Client: The target is a phage family protein, with this sequence: MLDNLEKARQEKNISLVSMATVLGVKYQTLREKINGTSEFKFKEALIIQEEFFPEYEIKFLFKK

The starting binder is a nanobody, numbered sequentially along its chain: QVQLVETGGGLVQAGGSLRLSCAASGNLSSIFLVGWYRQAPGKQRELVAAIVSRNGKNYADSVQGRFTISRDNAKNAVYLQMNSLTPEDTAVYFCNAEGRSSRSGGQFYSYWGQGTQVTVSS

Predicted starting complex, target first:
């Protein structure tokens, strides 16, 4: 579980649909990546940080 | 504030087509994502299609290849073209818009339309 990412997402009221759509992945694929069942690619993490969380450090968001 | 109005619902025969429109009004400085959701009686609301302001689109597996979401920024409108309709597509279709308060890390906001009925007869 990427607790920092999920907490930041909820605080900013960002939908999982928005994140999945920006990454070009299915909703369930995104949930698996957030849960830690599968991993984000580095490019995916950069896109998420730049688009949704420019005020956060990427290593903080994706820390396990 | 943002108000969303869905149009284009109605009754159609199986194999037919409909085009839904979602028009947005109000103060949302930029709409980041527009989504179409549907809810059939006794079921949970489910994502049908979504489009982000640049080029990203996402479709439910059950509508892939049959439905197309598109955006007209000049009219502040989003369309859902529904082809090859089946009775399983019968539902109330809701438009959802999500926007951000600022580009530098503000909150996101979500707005919903009233819904439009789509009924597909066999």
């Amino acid at each position: 579980m990427l607790d920092n990412l999920e907490k930041a997402r909820q605080e900013k009221n960002i939908s999982l649909v928005s994140m999945a759509t920006v990454l070009g992945v299915k909703y369930q694929t995104l949930r698996e990546k957030i849960n830690g069942t599968s991993e984000f690619k580095f490019k995916e993490a950069l896109i998420i940080q730049e688009e949704f969380f420019p005020e956060y450090e990427i290593k903080f968001l994706f820390k396990k | 504030q943002v108000q969303l109005v869905e149009t284009g619902g109605g009754l159609v025969q199986a194999g037919g087509s409909l085009r839904l429109s979602c028009a947005a009004s109000g103060n949302l400085s930029s709409i980041f994502l527009v989504g179409w959701y549907r809810q059939a009686p006794g079921k949970q609301r489910e994502l049908v299609a979504a489009i982000v302001s640049r080029n990203g689109k996402n479709y439910a597996d059950s509508v892939q290849g049959r439905f197309t979401i598109s955006r007209d920024n000049a009219k502040n409108a989003v369309y859902l073209q529904m082809n090859s309709l089946t009775p399983e597509d019968t539902a109330v279709y809701f438009c959802n818009a999500e926007g951000r308060s600022s580009r530098s890390g503000g909150q996101f906001y979500s707005y919903w339309g009233q819904g439009t009925q789509v009924t597909v007869s066999s």

Consultant: Every structure and binding outcome here is predicted, and none is measured.

Client: The binder's Asn58 rests against target Thr21 and hydrogen-bonds to the Val25 backbone, while its Gly105 grazes target Lys12, Pro54 and Glu55. Does N58L+G105L weaken binding?

Consultant: Yes, predicted binding is far weaker, and no reliable pose emerges. Leucine cannot make Asn58's side-chain hydrogen bond, a plausible cause, though either replacement could be responsible.

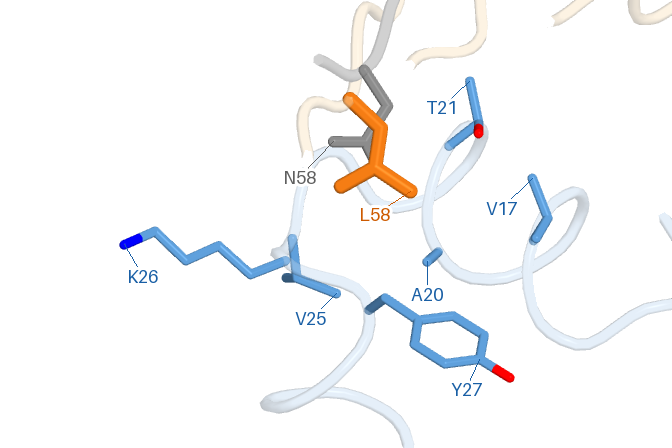
N58L is shown near target Thr21, Val25 and Lys26, with the old side chain gray, the new one orange and target residues blue. Each close-up shows one of several predicted models, with close polar atoms joined by dashes; some don't hold up in repeat predictions, and the text doesn't count them.

Client: In CDR3, Phe108 lies against target Ile14 and Phe52, and its backbone hydrogen-bonds to Lys12 and Asn13. Does F108W improve binding?

Consultant: No, modelled binding is much worse, with no trustworthy placement. The larger ring probably cannot fit without disturbing those backbone bonds.

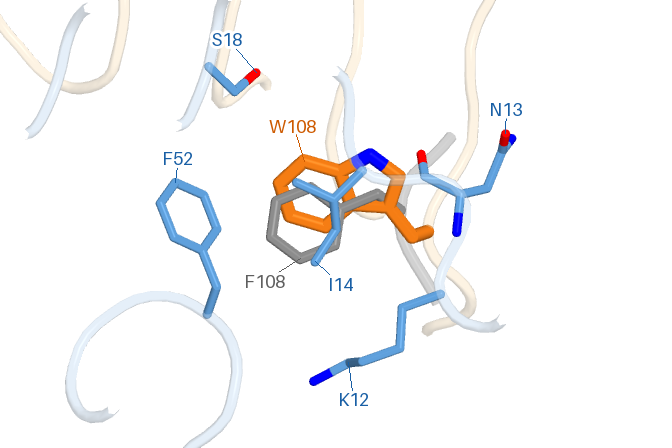
F108W is shown with target Lys12, Asn13, Ile14 and Phe52.

Client: Leu33 in CDR1 contacts target Val17, Ser18 and Thr21. Should I expect L33Y to leave binding intact, or change it?

Consultant: Expect a large change for the worse. The pose becomes uncertain, perhaps because tyrosine is too bulky to sit against this helix.

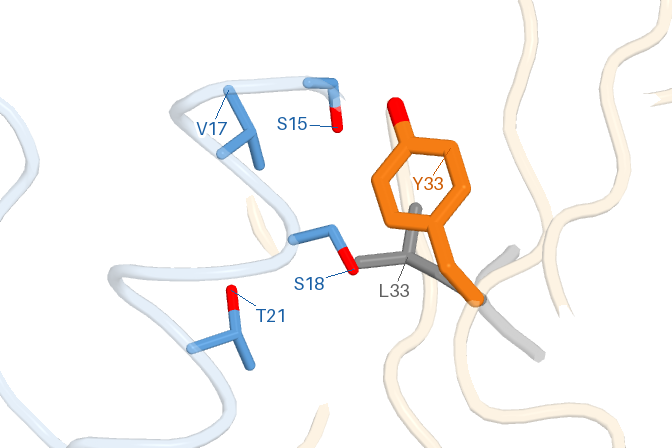
L33Y is shown with target Val17, Ser18 and Thr21.

Client: In CDR2, Val52 and Asn58 both touch target Thr21, and Asn58 bonds to the Val25 backbone. If the incumbent, still the starting design, acquires V52Q+N58Y, which way does binding move?

Consultant: Sharply downward, the prediction says, with no dependable pose. A lost hydrogen bond, crowding or added polarity could each contribute.

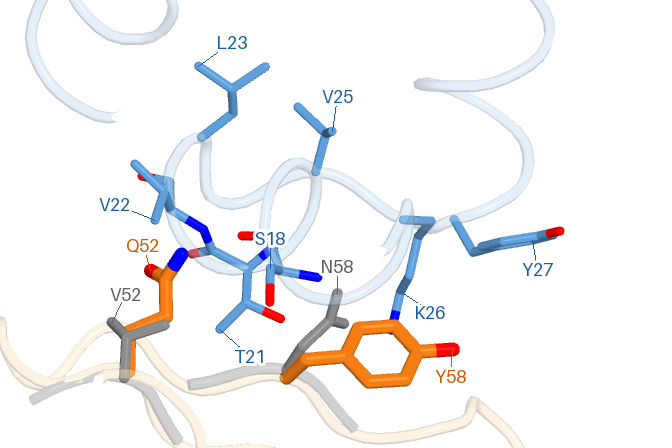
V52Q+N58Y is laid onto the earlier pose, near target Thr21, Val22 and Val25.

Client: The binder's Gly56 only brushes target Thr21. Does G56E weaken binding?

Consultant: No, computed binding is about the same, so the incumbent stays. Glu56 settles against target Thr21 and binder Val52 reaches target Val22, but binder Leu33 loses its Thr21 contact. These shifts may cancel.

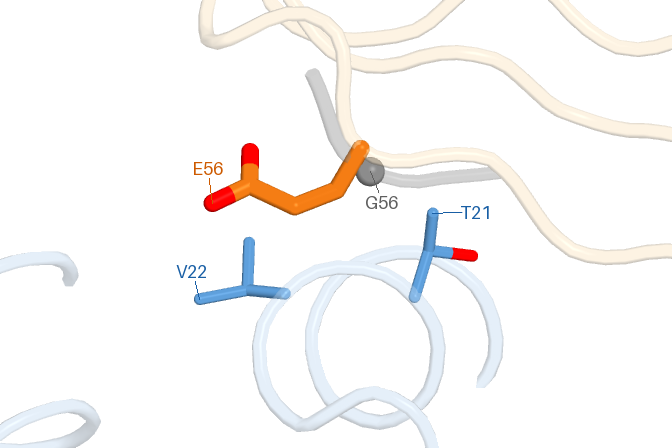
G56E is shown with target Thr21 and Val22.

Client: Does L33G, removing the side chain that meets target Val17, Ser18 and Thr21, improve binding?

Consultant: No, it makes predicted binding far worse, and the binder has no convincing placement. Taken with tyrosine, this suggests that the site needs filling, by something about leucine's size.

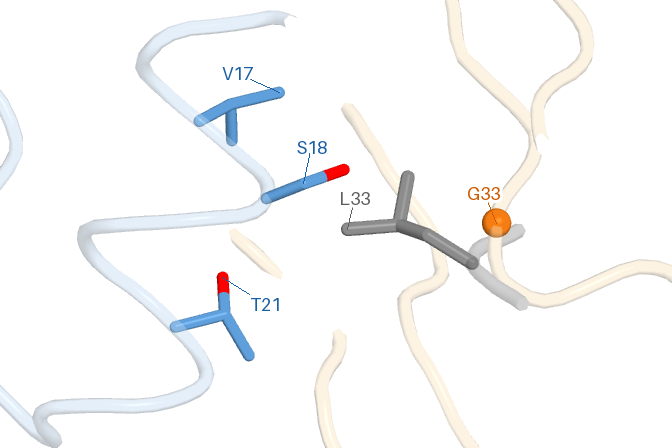
L33G is shown with target Val17, Ser18 and Thr21.

Client: The binder's Lys57 skims target Thr21, while its Gln107 bonds to the target's Glu11 backbone and leans on Lys12. Should K57T+Q107R leave binding intact, or change it?

Consultant: Change it for the better, by prediction, and this variant becomes the incumbent. Thr57 and Arg107 make the same contacts as their predecessors, so the contacts don't explain the gain, and neither replacement can take sole credit.

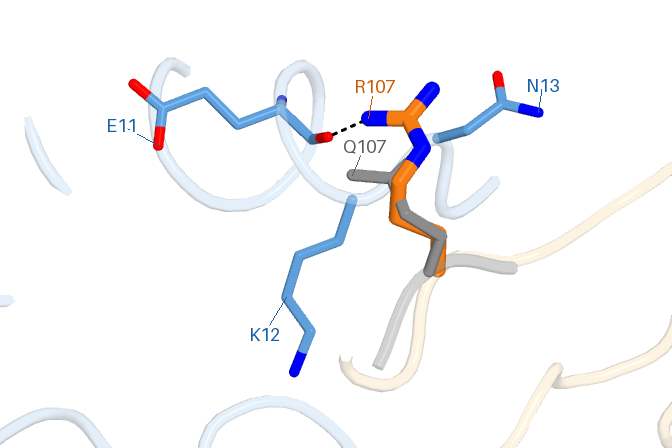
Q107R is shown with target Glu11, Lys12 and Asn13.

Client: The binder's Val52 rests on target Thr21. If the incumbent acquires V52L, where does binding go?

Consultant: Upward in the prediction, and the replacement is carried forward. Leu52 keeps target Thr21 and adds Val22, so its extra reach probably buries more of the helix's nonpolar surface.

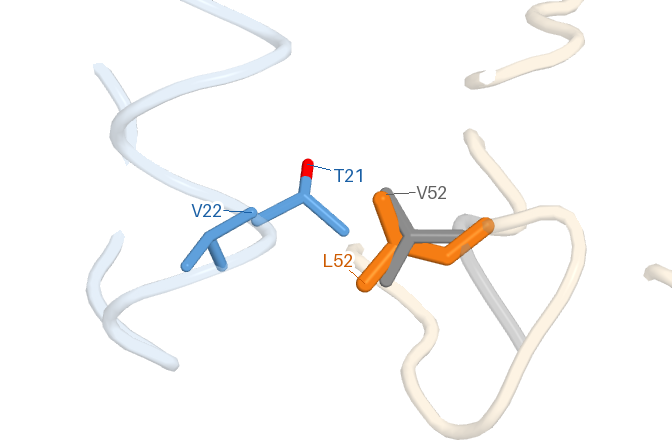
V52L is shown with target Thr21 and Val22.

Client: Gly106 in CDR3 has only a glancing contact with target Lys12. Does G106M weaken binding?

Consultant: Yes, modelled binding is weaker, so glycine stays. Methionine merely brushes target Lys12 and Glu55, and may restrict the loop while offering little packing in return.

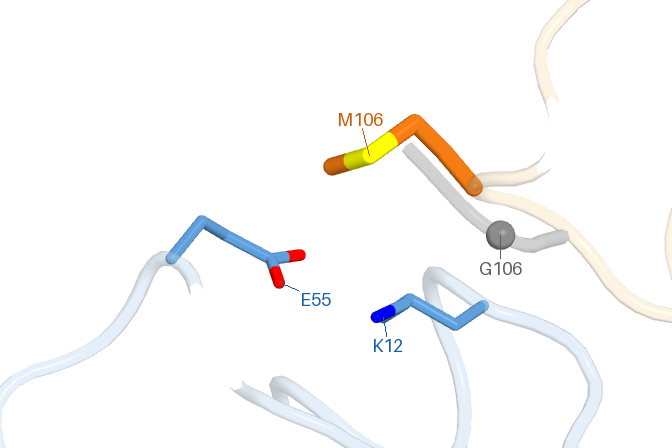
G106M is shown with target Lys12 and Glu55.

Client: Arg100 in CDR3 forms a salt bridge with target Glu51 and hydrogen-bonds to its backbone. Does R100L improve binding?

Consultant: No, predicted binding is much worse. Leu100 has no lasting contact with the target, presumably because it lacks the charge and hydrogen-bond donors that engage Glu51.

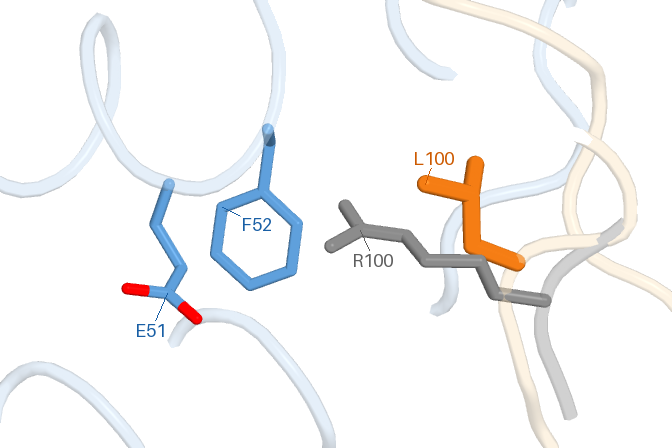
R100L is shown with target Glu51 and Phe52.

Client: In the incumbent, Leu33 lies against target Val17 and Thr21, and Tyr109 grazes target Asn13. Should I expect L33V+Y109L to preserve binding, or change it?

Consultant: Expect it to become far worse. Val33 scarcely reaches target Ser18, and Leu109 holds no stable contact. Valine may be too short to cover the helix, although the replacement at 109 could also matter.

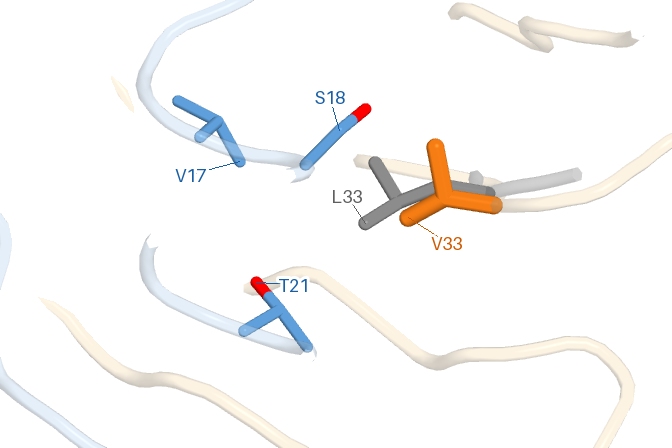
L33V is shown with target Val17, Ser18 and Thr21.

Client: Suppose the incumbent acquires N58V, replacing the asparagine that touches target Thr21 and bonds to the Val25 backbone. Which way does binding move?

Consultant: Steeply downward in the model, leaving no credible pose. This replacement isolates position 58 and suggests that nonpolar packing cannot substitute for asparagine's hydrogen bond.

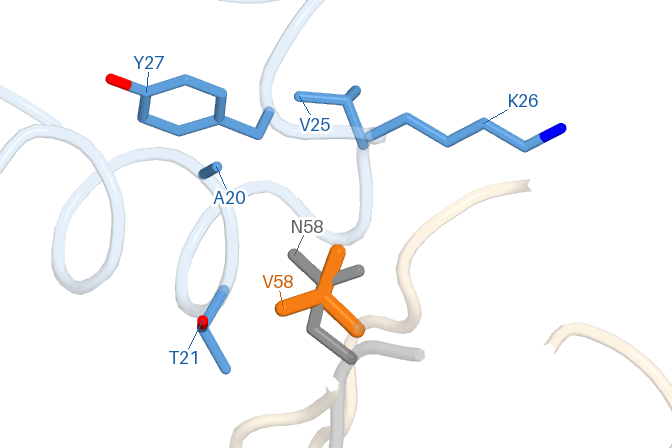
N58V is shown with target Thr21, Val25 and Lys26.

Client: The binder's Ala50 lightly touches target Val17 and Thr21, and its Leu52 covers Thr21 and Val22. Does A50K+L52Y weaken binding?

Consultant: Yes, computed binding is far weaker, and the pose is unresolved. Two larger side chains may crowd the helix, and lysine may bury a charge, but their effects cannot be separated.

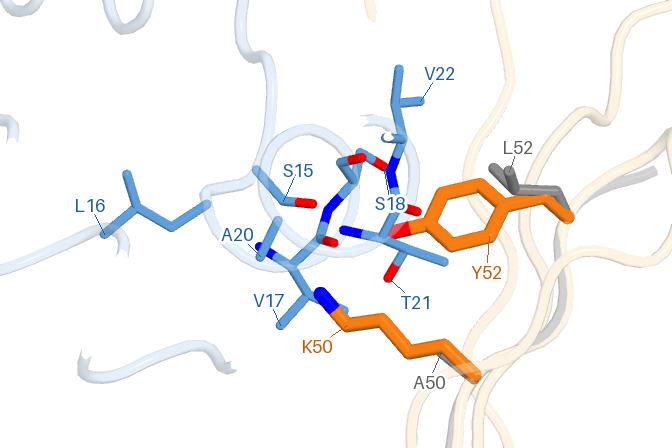
A50K+L52Y is laid onto the earlier pose, near target Val17, Thr21 and Val22.

Client: Gly99 in CDR3 makes no consistent contact with the target. Does G99R improve binding?

Consultant: Yes, predicted binding improves, and this variant is the new incumbent. Arg99 has no consistent target contact either, so contacts offer no explanation. It might influence the loop's shape, but that is conjecture.

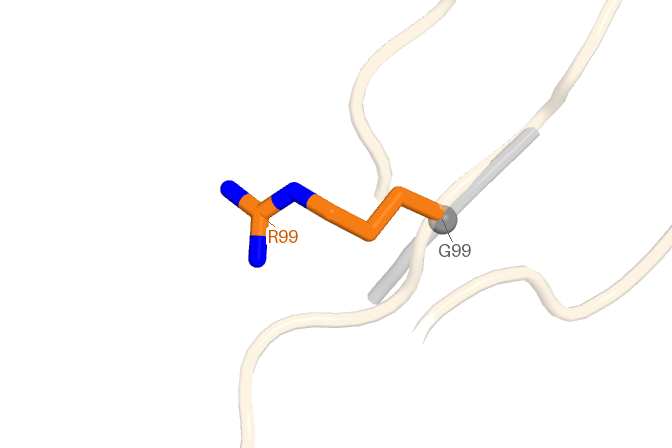
G99R is shown with no target residue close enough to draw.

Client: The binder's Phe32 nestles among target Ser18, Val22, Glu51 and Phe52, and its Glu98 hydrogen-bonds to target Ser15 and Ser18. Should F32T+E98T leave binding intact, or change it?

Consultant: The predicted change is large, and for the worse. Thr32 loses steady contact and Thr98 only skims target Ser18. The incumbent's hydrogen bonds from Asn58 to target Thr21 and from the Gly105 backbone to target Lys12 also disappear. Both threonines seem too short, though neither is assessed alone.

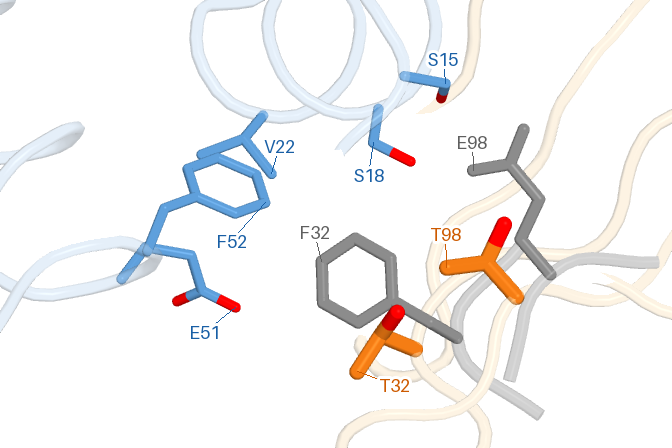
F32T+E98T is shown with target Ser15, Ser18, Val22, Glu51 and Phe52.

Client: Given that backbone bond from binder Gly105 to target Lys12, which way would G105V move binding?

Consultant: Probably nowhere; the prediction stays flat and the incumbent stands. Val105 keeps the bond, which presumably depends little on the side chain.

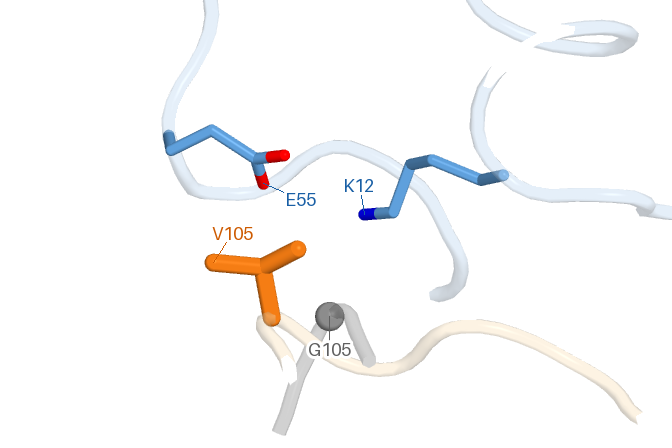
G105V is shown near target Lys12 and Glu55, with the old binder laid onto the new pose.

Client: The binder's Leu33 meets target Val17, Ser18 and Thr21, while its Ser104 just reaches target Pro54. Does L33N+S104Y weaken binding?

Consultant: Yes, modelled binding is weaker. Asn33 hydrogen-bonds to target Ser18, Tyr104 brushes target Glu50, Glu51 and Pro54, and binder Tyr37 now rests against target Val17. These gains may not repay the loss of leucine's packing, though Tyr104 could share the blame.

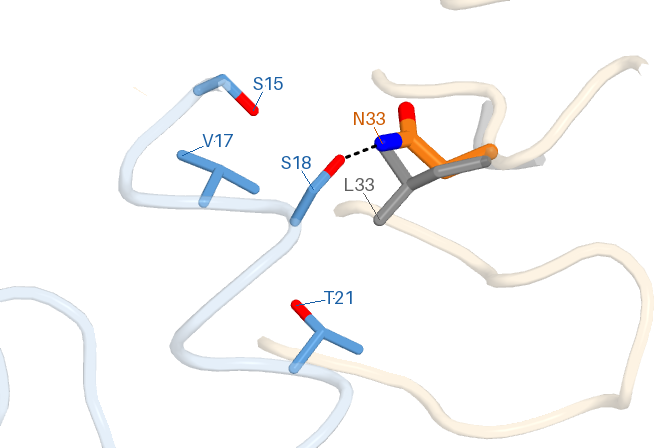
L33N is shown with target Val17, Ser18 and Thr21.

Client: The binder's Arg100 holds target Glu51 by its side chain and backbone, and its Ser110 grazes target Asn13. Does R100N+S110L improve binding?

Consultant: No, it makes predicted binding worse. Asn100 has no stable target contact, and Leu110 still only grazes Asn13. As with R100L, losing Glu51 is the likely cause, although this pair doesn't isolate it.

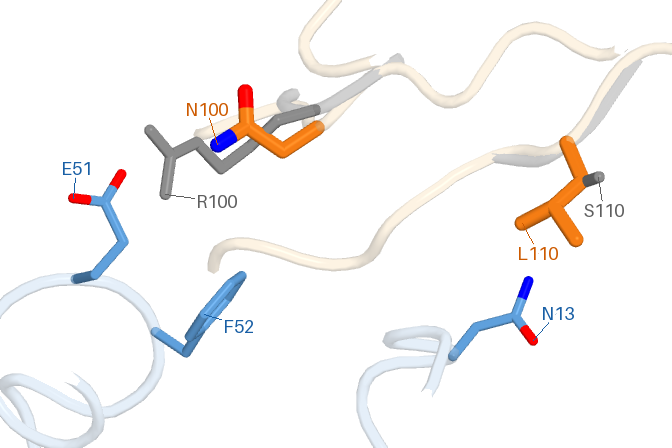
R100N+S110L is shown with target Asn13, Glu51 and Phe52.

Client: Which design is best overall?

Consultant: The incumbent carrying V52L+K57T+G99R+Q107R, which is predicted to bind far better than the start, in a confidently modelled pose. Its sequence is: QVQLVETGGGLVQAGGSLRLSCAASGNLSSIFLVGWYRQAPGKQRELVAAILSRNGTNYADSVQGRFTISRDNAKNAVYLQMNSLTPEDTAVYFCNAERRSSRSGGRFYSYWGQGTQVTVSS

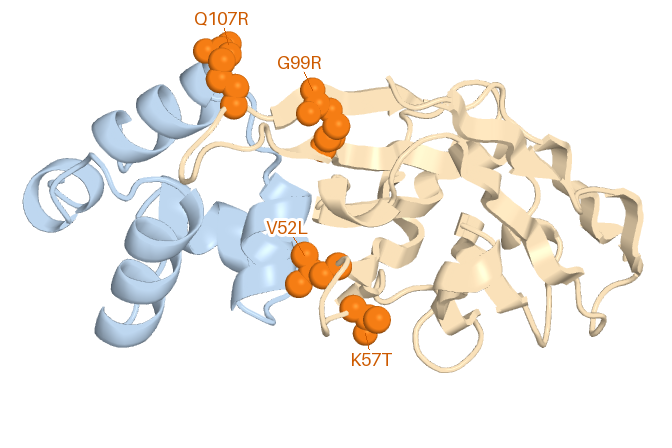
The whole final complex is shown with the target pale blue, the binder pale orange and the side chains that differ from the start as orange spheres.

Client: What does this target want from a binder?

Consultant: The predictions favor closely fitted nonpolar side chains along the target helix from Val17 to Val22: the binder's aromatic Phe32, and leucines at 33 and 52. Around them, they favor specific polar partners, namely Asn58 for target Thr21 and the Val25 backbone, Glu98 for target Ser15 and Ser18, and positively charged Arg100 for target Glu51. The evidence for Phe32 and Glu98 comes only from replacing them together.

In CDR3, Phe108 appears well sized for target Ile14 and Phe52, with its backbone bonded to Lys12 and Asn13. Arg99 and the pair Thr57 and Arg107 are favored for reasons the contacts don't reveal. The final model also places binder Leu47 against target Val17, binder Arg54 against target Glu51, and binder Tyr59, Asp61 and Gln64 around target Lys26, but no variant probes those.

The predictions argue against shrinking or enlarging the binder's Leu33, putting tryptophan at 108 or methionine at 106, and giving up the polar contacts at 58 and 100. Glutamate at 56 and valine at 105 appear tolerated, with no expected gain.